Fitting an antibody to the arsenical resistance operon repressor

The chemical problem at this site was how to grip a surface crowded with charge. On this face of the arsenical resistance operon repressor, glutamates, aspartates and lysines lay among hydrophobic helix residues, while nearby loops exposed their backbone. An antibody covering such a patch has to displace water and compensate the polar groups it buries.

The target sequence was: MKIVQILKALGDETRIRIINILRNGPLCVCEIESILEITQSNASRHLNKLMSANLVTYYKEAKYVYYKLNENILNEYSFIKNILEDELEKEEKLKFDYDILINYKEAGLTCETVTQVKDIINKIKSI

The starting antibody Fv was: VH: QVQLVQSGAEVKKPGASVKVSCKAFGYTFTIYLIHWVRQAPGQGLEWVGWIAGLNGNTNYAQKFQGRVTMTRDTSISTAYMELSRLRSDDTAVYYCARLLYVGQGFGIWGQGTMVTVSS VL: DIQMTQSPSSVSASVGDRVTIACRASESVLFQVNWYQQRPGKAPQLLIYAAKKLASGVPSRFSGSGSGTDFTLTINSLQPEDFATYYCQQDYRLPWTFGGGTKLEIK

Folding the sequences together gives this model.
């Protein structure tokens, strides 16, 4: 059943963390790895599971692959929109991940300069 | 109090260049983007681009690519937008703006700088 | 580029009326739409972000809704200070783009 596949894909800490930072627009895999502090293999494995459930899609632009939320599935299953809009911000770890994303984007960092994200993470932790 | 204060009005001839300044107060300049948005008289808002305070990275709307240059001076917390080869349809109020937070829109705006391009 | 189409371009209304302004994106922007109010001779001011969330200090008579491509700003019980021009804007993908504006005039 499609809804069970969706719920199983969402029922993981790492996959929810990925969904949370993609709600503010597309990211390349390097950005996902660095913001969430996970390995490339870990990020790729979880992105594949999200893609298999049609929650995430990708496109290639220049030399990078970008991942984004799949709008079609969000329109088909309104509870997913409710999670994105209202529920994720209730979790302290997800709020922290989103704060890193905000500061990353405000620093003007890109897939080419993503290695500077560690400075942002350390700054947020010290405060 | 967080604020952005811009340089004064400019009158230029076609073909000239203009450089508008935007000085930041009340926050750490290097941790935020400065965006530039313009508005022709009686018209809507048009995003020009941004510059990162941290590293000077820029992103320009395609329409302005090749004519706009954004710079900053971190020692005086000031961003600059320079527009070259001016034409009469560049006559507009030029705003600098900062997001309140990412995903929360432009919560902080400069007062605007009128640039008039006329013979 | 993602184009934002705003309607109507102008509307006349009386104090106390309810006004609805629409904004359509040419492709999905998820929830990433902001609304601004601009009074004559002033810089724009943020009203709504993330489609439905009120900016600090904005009266509750303002509300936003929508997701994907179709978004709405609603002003309940218009006040004299609400007569201004309103803009939607997407911040989902660069270049960021604005709607053409809706001028709200007193009847």
């Amino acid at each position: 059943m499609k809804i069970v596949q969706i719920l199983k894909a969402l029922g993981d800490e790492t996959r929810i963390r990925i969904i949370n930072i993609l709600r503010n627009g597309p990211l390349c895999v390097c950005e996902i790895e660095s913001i969430l502090e996970i390995t490339q293999s870990n990020a790729s494995r979880h992105l594949n599971k999200l893609m298999s459930a049609n929650l995430v899609t990708y496109y290639k632009e220049a030399k990078y692959v970008y991942y984004k939320l799949n709008e079609n599935i969000l329109n088909e299953y309104s509870f997913i929109k409710n999670i994105l809009e209202d529920e994720l911000e209730k979790e302290e770890k997800l709020k922290f991940d989103y704060d890193i994303l905000i500061n990353y984007k405000e620093a003007g960092l890109t897939c080419e300069t993503v290695t500077q994200v560690k400075d942002i993470i350390n700054k947020i932790k010290s405060i | 109090q967080v604020q952005l204060v811009q340089s004064g009005a400019e009158v230029k001839k076609p073909g000239a260049s203009v450089k508008v300044s935007c000085k930041a107060f009340g926050y750490t300049f290097t941790i935020y983007l400065i965006h530039w948005v313009r508005q022709a008289p009686g018209q809507g808002l048009e995003w020009v681009g941004w510059i990162a305070g941290l590293n000077g990275n820029t992103n320009y709307a395609q329409k302005f690519q090749g004519r706009v240059t954004m710079t900053r001076d971190t020692s005086i917390s000031t961003a600059y937008m320079e527009l070259s080869r001016l034409r009469s349809d560049d006559t507009a109020v030029y705003y600098c703006a900062r997001l309140l937070y990412v995903g929360q829109g432009f919560g902080i705006w400069g007062q605007g700088t009128m640039v008039t391009v006329s013979s | 580029d993602i184009q934002m189409t705003q309607s109507p371009s102008s509307v006349s209304a009386s104090v106390g009326d309810r006004v609805t302004i629409a904004c359509r994106a040419s492709e999905s922007v998820l929830f990433q739409v902001n609304w601004y109010q601009q009074r004559p001779g002033k810089a724009p001011q943020l009203l709504i972000y993330a489609a439905k969330k009120l900016a600090s200090g904005v009266p509750s008579r303002f509300s936003g809704s929508g997701s994907g491509t179709d978004f709405t700003l609603t002003i309940n019980s218009l006040q004299p200070e609400d007569f201004a021009t309103y803009y939607c804007q997407q911040d989902y993908r660069l270049p960021w783009t604005f709607g053409g504006g809706t001028k709200l005039e007193i009847k």

Residues marked HC or LC belong to the antibody's heavy or light chain, and all others belong to the target. Numbering is sequential along each chain. All structures were modelled, so every effect on binding should be read as a prediction rather than a measurement. Each round altered the best design so far, called the template.

Round 1. HC V102L and LC F31S were made together in the starting design. The valine, in CDR-H3, had rested against target I102, K105 and E106, and the phenylalanine, in CDR-L1, against K81, L84 and E85. Predicted affinity fell, and the starting design remained the template. The variant could not be placed reliably on the target, so its contacts were unknown. Serine may have left a helical patch uncovered, or leucine may have fitted poorly, but the effects could not be separated.

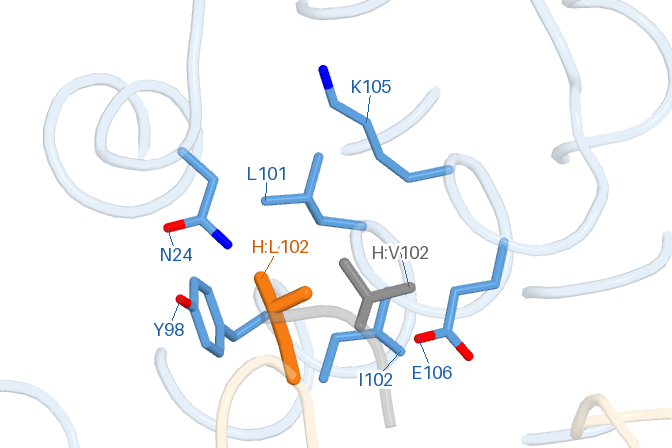
HC V102L is shown with the old side chain in gray, the new one in orange, and target residues, including I102, K105 and E106, in blue. Only one of the repeated predictions is pictured each time, with dashes for its possible hydrogen bonds; the discussion ignores those that don't recur across predictions.

Round 2. HC Y101R replaced a CDR-H3 tyrosine that had no consistent contact with the target. The result was a large predicted gain, and the variant became the template. Arginine lay against target E106 and formed a salt bridge with it, while a backbone hydrogen bond to E106 shifted from HC L33 to HC V102. A positive charge suits an acidic neighbour, but the benefit could also have come from removing an awkward aromatic ring.

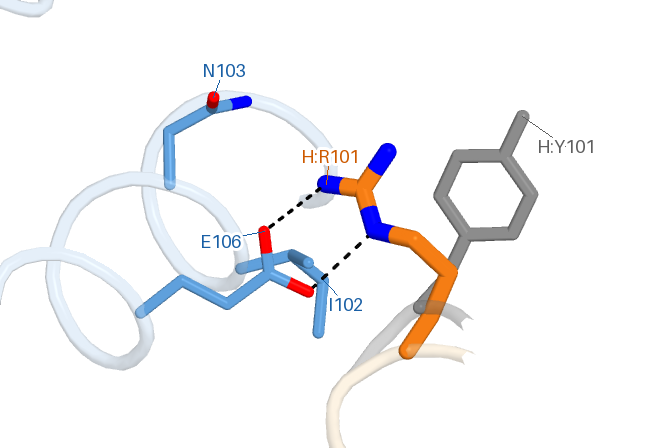
HC Y101R is shown beside target I102, N103 and E106.

Round 3. LC E27Y changed a CDR-L1 glutamate that only grazed target K68. Predicted affinity stayed about level, and the template was kept. The tyrosine found no lasting partner, which suggested that this position lay too near the rim for either a charge or a ring to matter much.

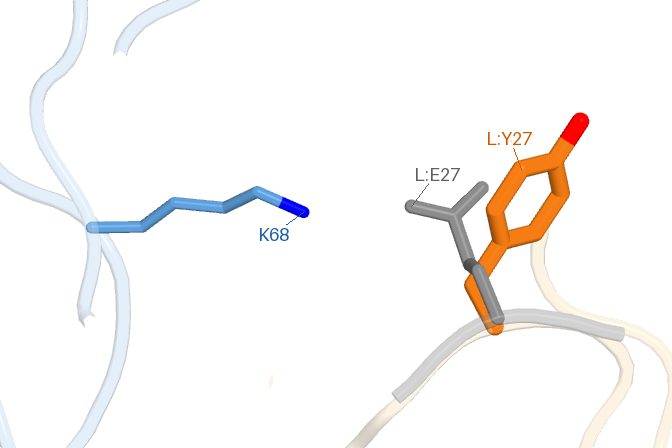
LC E27Y is shown with target K68.

Round 4. HC G103W was paired with LC Y92M. The CDR-H3 glycine had made only glancing contact with target N24, whereas the CDR-L3 tyrosine had covered G25 and P26. The modelled interface neither improved nor deteriorated appreciably, and neither replacement was retained. Tryptophan reached across N24, Y98, L101, I102 and K105, but methionine merely brushed N24. Added packing in one loop may have offset lost packing in the other, although the pair alone could not establish that.

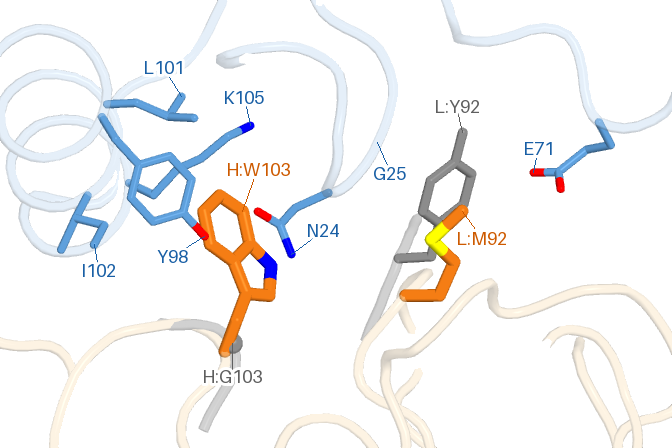
HC G103W and LC Y92M are shown among target residues including N24, G25, Y98 and I102.

Round 5. HC R101G removed the side chain that lay along target E106 and paired with its charge. Predicted affinity was essentially unchanged, and arginine stayed in the template. Glycine scarcely reached E106, and the backbone hydrogen bond to that residue returned from HC V102 to HC L33. Since the salt bridge could go at so little cost, the predicted gain in round 2 probably owed more to losing tyrosine than to acquiring arginine.

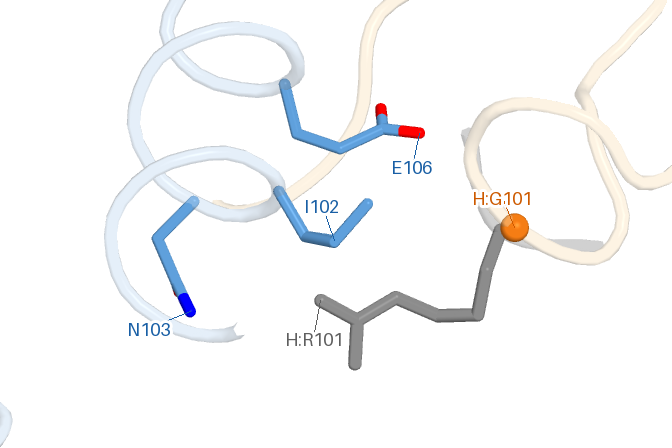
HC R101G is shown near target I102, N103 and E106.

Round 6. HC R101K and HC V102F altered adjacent CDR-H3 residues. The arginine had formed its salt bridge with target E106, and the valine had nestled against I102, K105 and E106. There was no clear predicted gain or loss, so the template stood. Lysine hardly met E106, while phenylalanine kept the valine's packing partners and its backbone hydrogen bond. An aromatic ring apparently could be accommodated at HC 102, at least with lysine beside it.

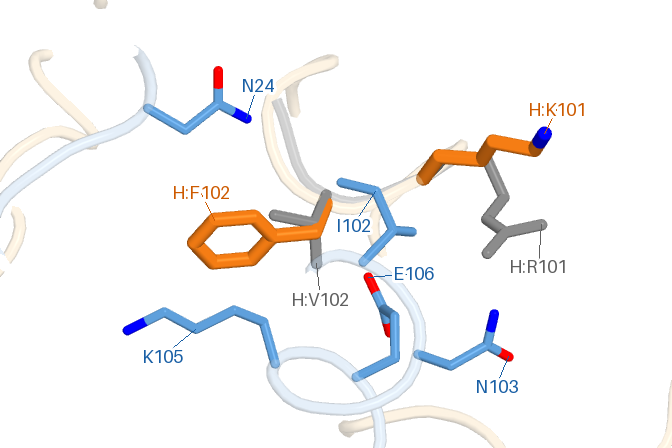
HC R101K and HC V102F are shown with target residues including I102, K105 and E106.

Round 7. HC V102I added a single carbon to the valine that touched target I102, K105 and E106 and made a backbone hydrogen bond to E106. This replacement was expected to reduce affinity and was set aside. Isoleucine preserved all those interactions, so the contacts did not explain the result. Nor was size alone a convincing reason, given that the larger phenylalanine had been tolerated in round 6.

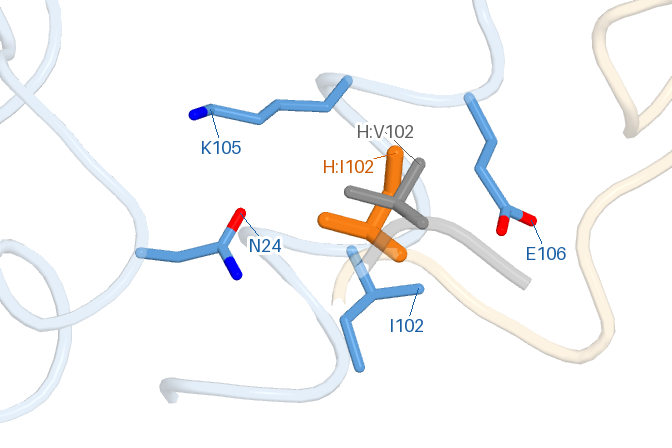
HC V102I is shown against target N24, I102, K105 and E106.

Round 8. HC G103R put a long, charged side chain where glycine had just skimmed target N24. Predicted affinity fell sharply, and the template kept its glycine. No dependable bound arrangement emerged. Because tryptophan had fitted here in round 4, the likelier difficulty was charge rather than bulk: arginine may have been poorly solvated near the hydrophobic L101 and I102 and the positive K105.

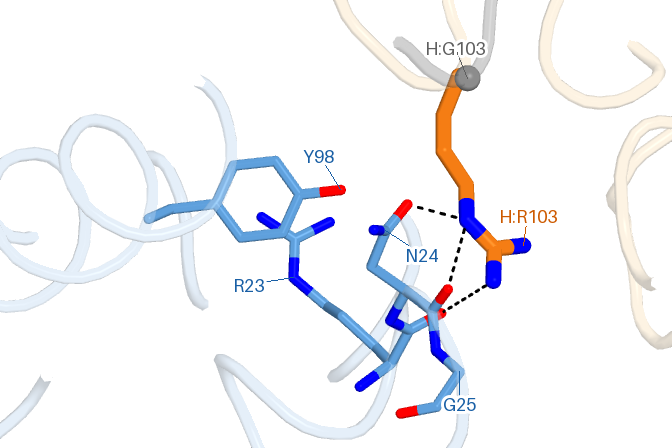
HC G103R is shown near target R23, N24, G25 and Y98.

Round 9. LC R93M replaced a CDR-L3 arginine that leaned on target Y59 and sat close to the similarly charged K68. The modelled interface improved, and this variant became the template. Methionine settled against P26, and neighbouring LC Y92 gained contact with N24. Further away, HC R101 gave up its packing against E106 and formed a salt bridge with D99. Relief of repulsion was a plausible reason, with methionine also offering a flexible, nonpolar surface to the proline ring.

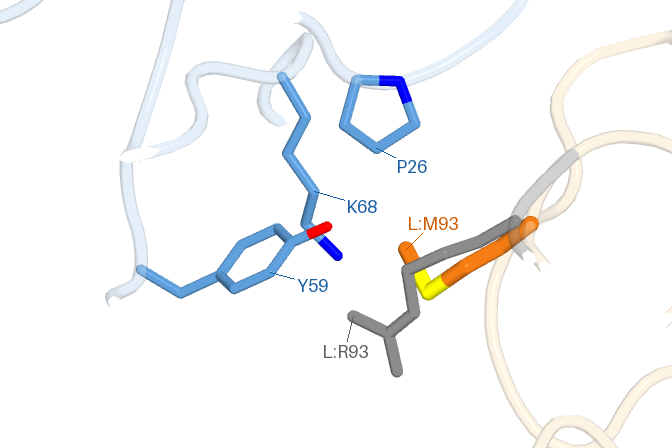
LC R93M is shown with target P26, Y59 and K68.

Round 10. LC Y92Q exchanged the ring lying over target N24 and G25 for a flexible amide. The outcome was a predicted loss, and tyrosine was retained. Glutamine made only faint contact along the stretch from R23 to P26, and the salt bridge between HC R101 and D99 disappeared. A glycine-containing turn presents mostly backbone, which a broad, flat ring probably covered better than either glutamine or the methionine of round 4.

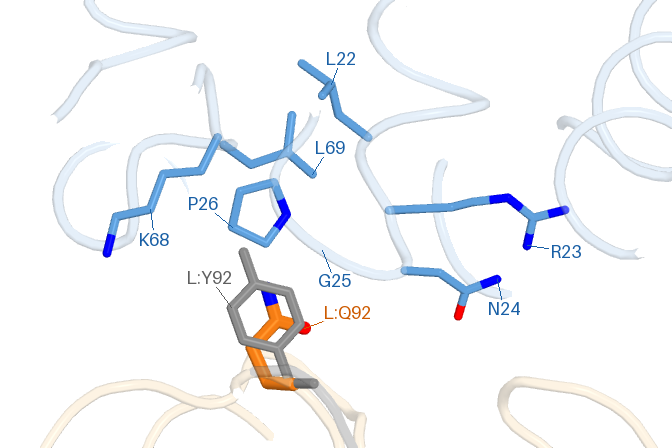
LC Y92Q is shown beside target residues including R23, N24, G25 and P26.

Round 11. HC I31D in CDR-H1 was combined with HC L54V in CDR-H2. The isoleucine had lightly touched target E106, and the leucine had been just within reach of A107 and Q116. Predicted affinity rose, and both replacements entered the template. Aspartate formed a salt bridge with K123, while the new valine and HC A52 both closed against A107. The backbone hydrogen bond to E106 moved from HC V102 to HC L33. Either the charge pair or the snugger fit could have been responsible, since neither replacement was tried alone.

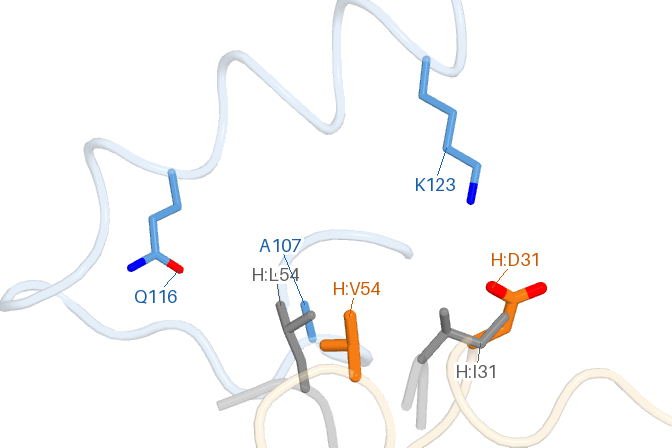
HC I31D and HC L54V are shown with target A107, Q116 and K123.

Round 12. HC R101K was now made by itself, at an arginine that paired with target D99 and rested on I102. It was expected neither to help nor to hurt, and the template was unchanged. Lysine kept the contact with I102 but lacked the salt bridge. Once again, a charge pair from this position appeared dispensable.

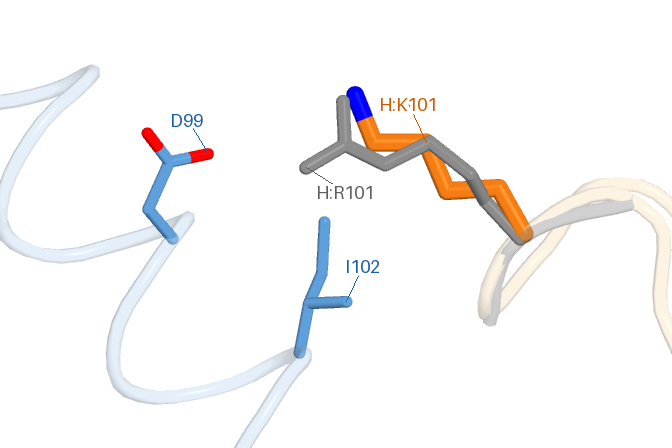
HC R101K is shown next to target D99 and I102.

Round 13. HC L33Y enlarged a CDR-H1 leucine that pressed against target E106 and shared a backbone hydrogen bond with it. The modelled interface deteriorated severely, so leucine stayed. The complex was too uncertain for new contacts to be assigned. A reasonable inference was that the long, rigid tyrosine had no room where the end of the target helix approached the heavy chain.

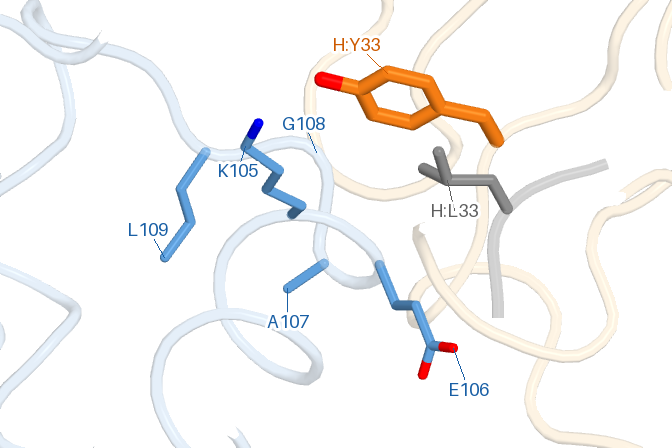
HC L33Y is shown alongside target K105, E106, A107, G108 and L109.

Round 14. HC W50T and LC F31S each exchanged an aromatic residue for a small polar one. The CDR-H2 tryptophan had lain over target G108, and the phenylalanine over K81, L84 and E85. A large predicted loss followed, and the pair was discarded. Neither new side chain held a steady contact, and the hydrogen bonds from HC L33 to E106 and HC N57 to G108 were lost. Salt bridges appeared from HC R101 to E106 and LC E27 to K68, but apparently could not make up for the missing packing. LC F31S had now featured in two predicted losses, though never on its own.

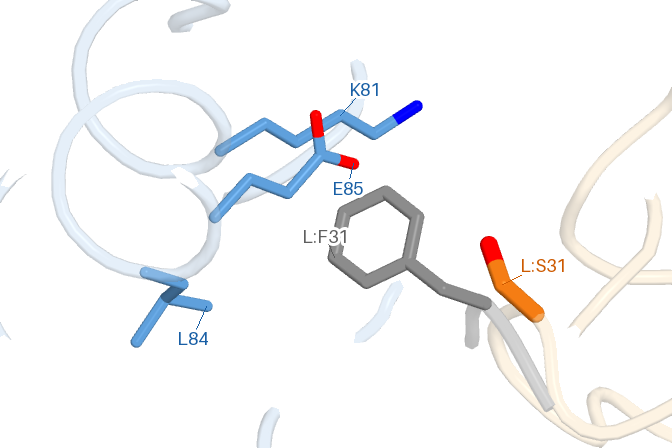
LC F31S is shown facing target K81, L84 and E85.

Round 15. HC L33I moved the branch point of the leucine that met target E106 through both packing and a backbone hydrogen bond. The change was expected to hurt and was not carried forward. Isoleucine still touched E106, but the hydrogen bond was gone. Taken with the tyrosine result, this suggested that the position depended on leucine's particular shape, beyond its hydrophobicity.

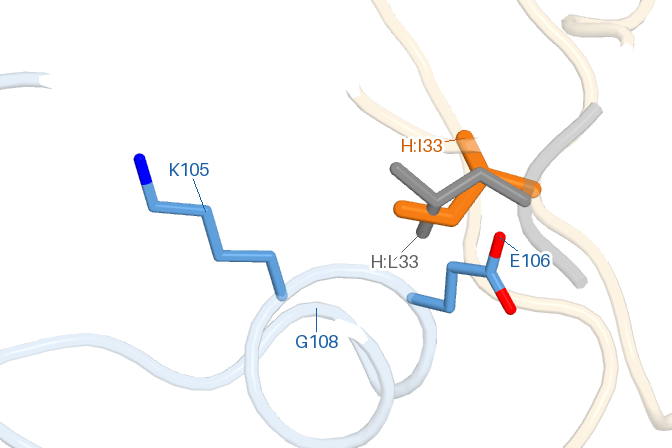
HC L33I is shown with target K105, E106 and G108.

Round 16. HC N57V was made together with LC S28Y. The CDR-H2 asparagine had hydrogen-bonded to the backbone of target G108, and the CDR-L1 serine had both touched and hydrogen-bonded to E71. The pair was expected to reduce affinity greatly, and the template stood. Tyrosine lay against E71 and L74, with a backbone hydrogen bond to E71. Valine, whose side chain cannot hydrogen-bond, scarcely reached G108, and HC A52 and HC N55 lost their hold on A107. That pattern pointed to a loosened CDR-H2, although a cost from the tyrosine could not be excluded.

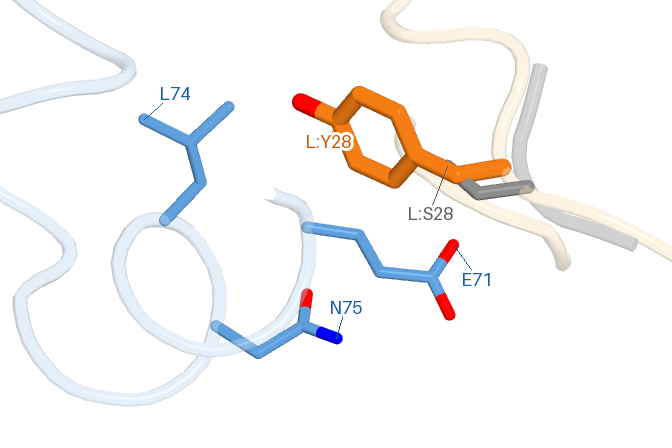
LC S28Y is shown near target E71, L74 and N75.

Round 17. HC G103Y placed a phenol ring at the CDR-H3 glycine that had only brushed target N24. This replacement was expected to enhance affinity and joined the template. Tyrosine packed against N24 and I102, LC Q32 gained packing and a hydrogen bond with N24, and HC V102 recovered its backbone hydrogen bond to E106. The salt bridge from HC D31 to K123 was lost. An uncharged ring probably filled the space between the target's loop and helix, a reading consistent with the contacts of tryptophan and the predicted loss with arginine.

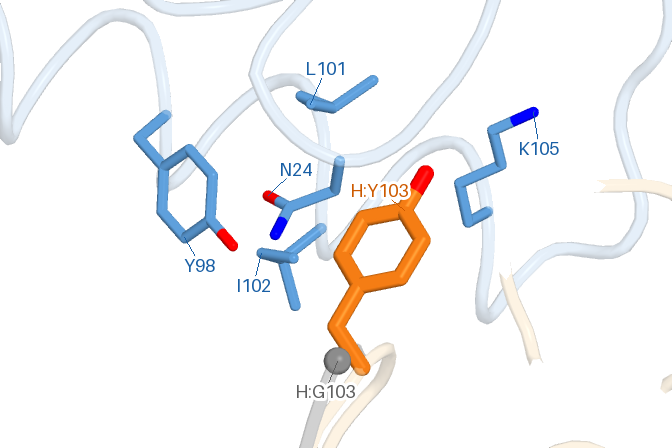
HC G103Y is shown among target N24, Y98, L101, I102 and K105.

The design from round 17 was the best overall and represented a large predicted gain over the start. It carried HC I31D, HC L54V, HC Y101R, HC G103Y and LC R93M, and its interface was modelled with confidence.

Its sequence was: VH: QVQLVQSGAEVKKPGASVKVSCKAFGYTFTDYLIHWVRQAPGQGLEWVGWIAGVNGNTNYAQKFQGRVTMTRDTSISTAYMELSRLRSDDTAVYYCARLLRVYQGFGIWGQGTMVTVSS VL: DIQMTQSPSSVSASVGDRVTIACRASESVLFQVNWYQQRPGKAPQLLIYAAKKLASGVPSRFSGSGSGTDFTLTINSLQPEDFATYYCQQDYMLPWTFGGGTKLEIK

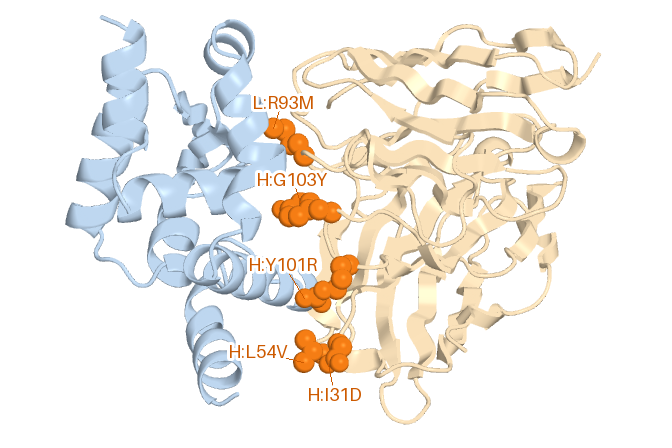
The whole complex is shown with the target in pale blue, the antibody in pale orange, and the side chains that differ from the start as orange spheres.

What, then, did this target want from a binder? Around target E106, A107 and G108, the predictions favored a close fit supported by backbone hydrogen bonds. Leucine at HC 33 was preferred to both isoleucine and tyrosine. Tryptophan at HC 50, valine at HC 54 and asparagines at HC 55 and HC 57 completed that patch, though none was tested alone. In CDR-H3, the predictions favored valine over isoleucine at HC 102, and tyrosine at HC 103 to span N24 and I102. HC 101 accepted arginine, lysine or glycine, with tyrosine the residue to avoid.

On the light chain, the favored design kept an aromatic ring at LC 92 over the turn from N24 to P26, and a neutral methionine at LC 93 in place of a positive charge near K68. Phenylalanine at LC 31 against the helix and serine at LC 28 beside E71 also looked worth keeping, on the evidence of paired replacements. The predictions discouraged arginine at HC 103 and LC 93, and the exchange of well-seated rings for smaller polar groups. For all the charge on this surface, they favored shape, aromatic cover and backbone hydrogen bonds more consistently than additional salt bridges.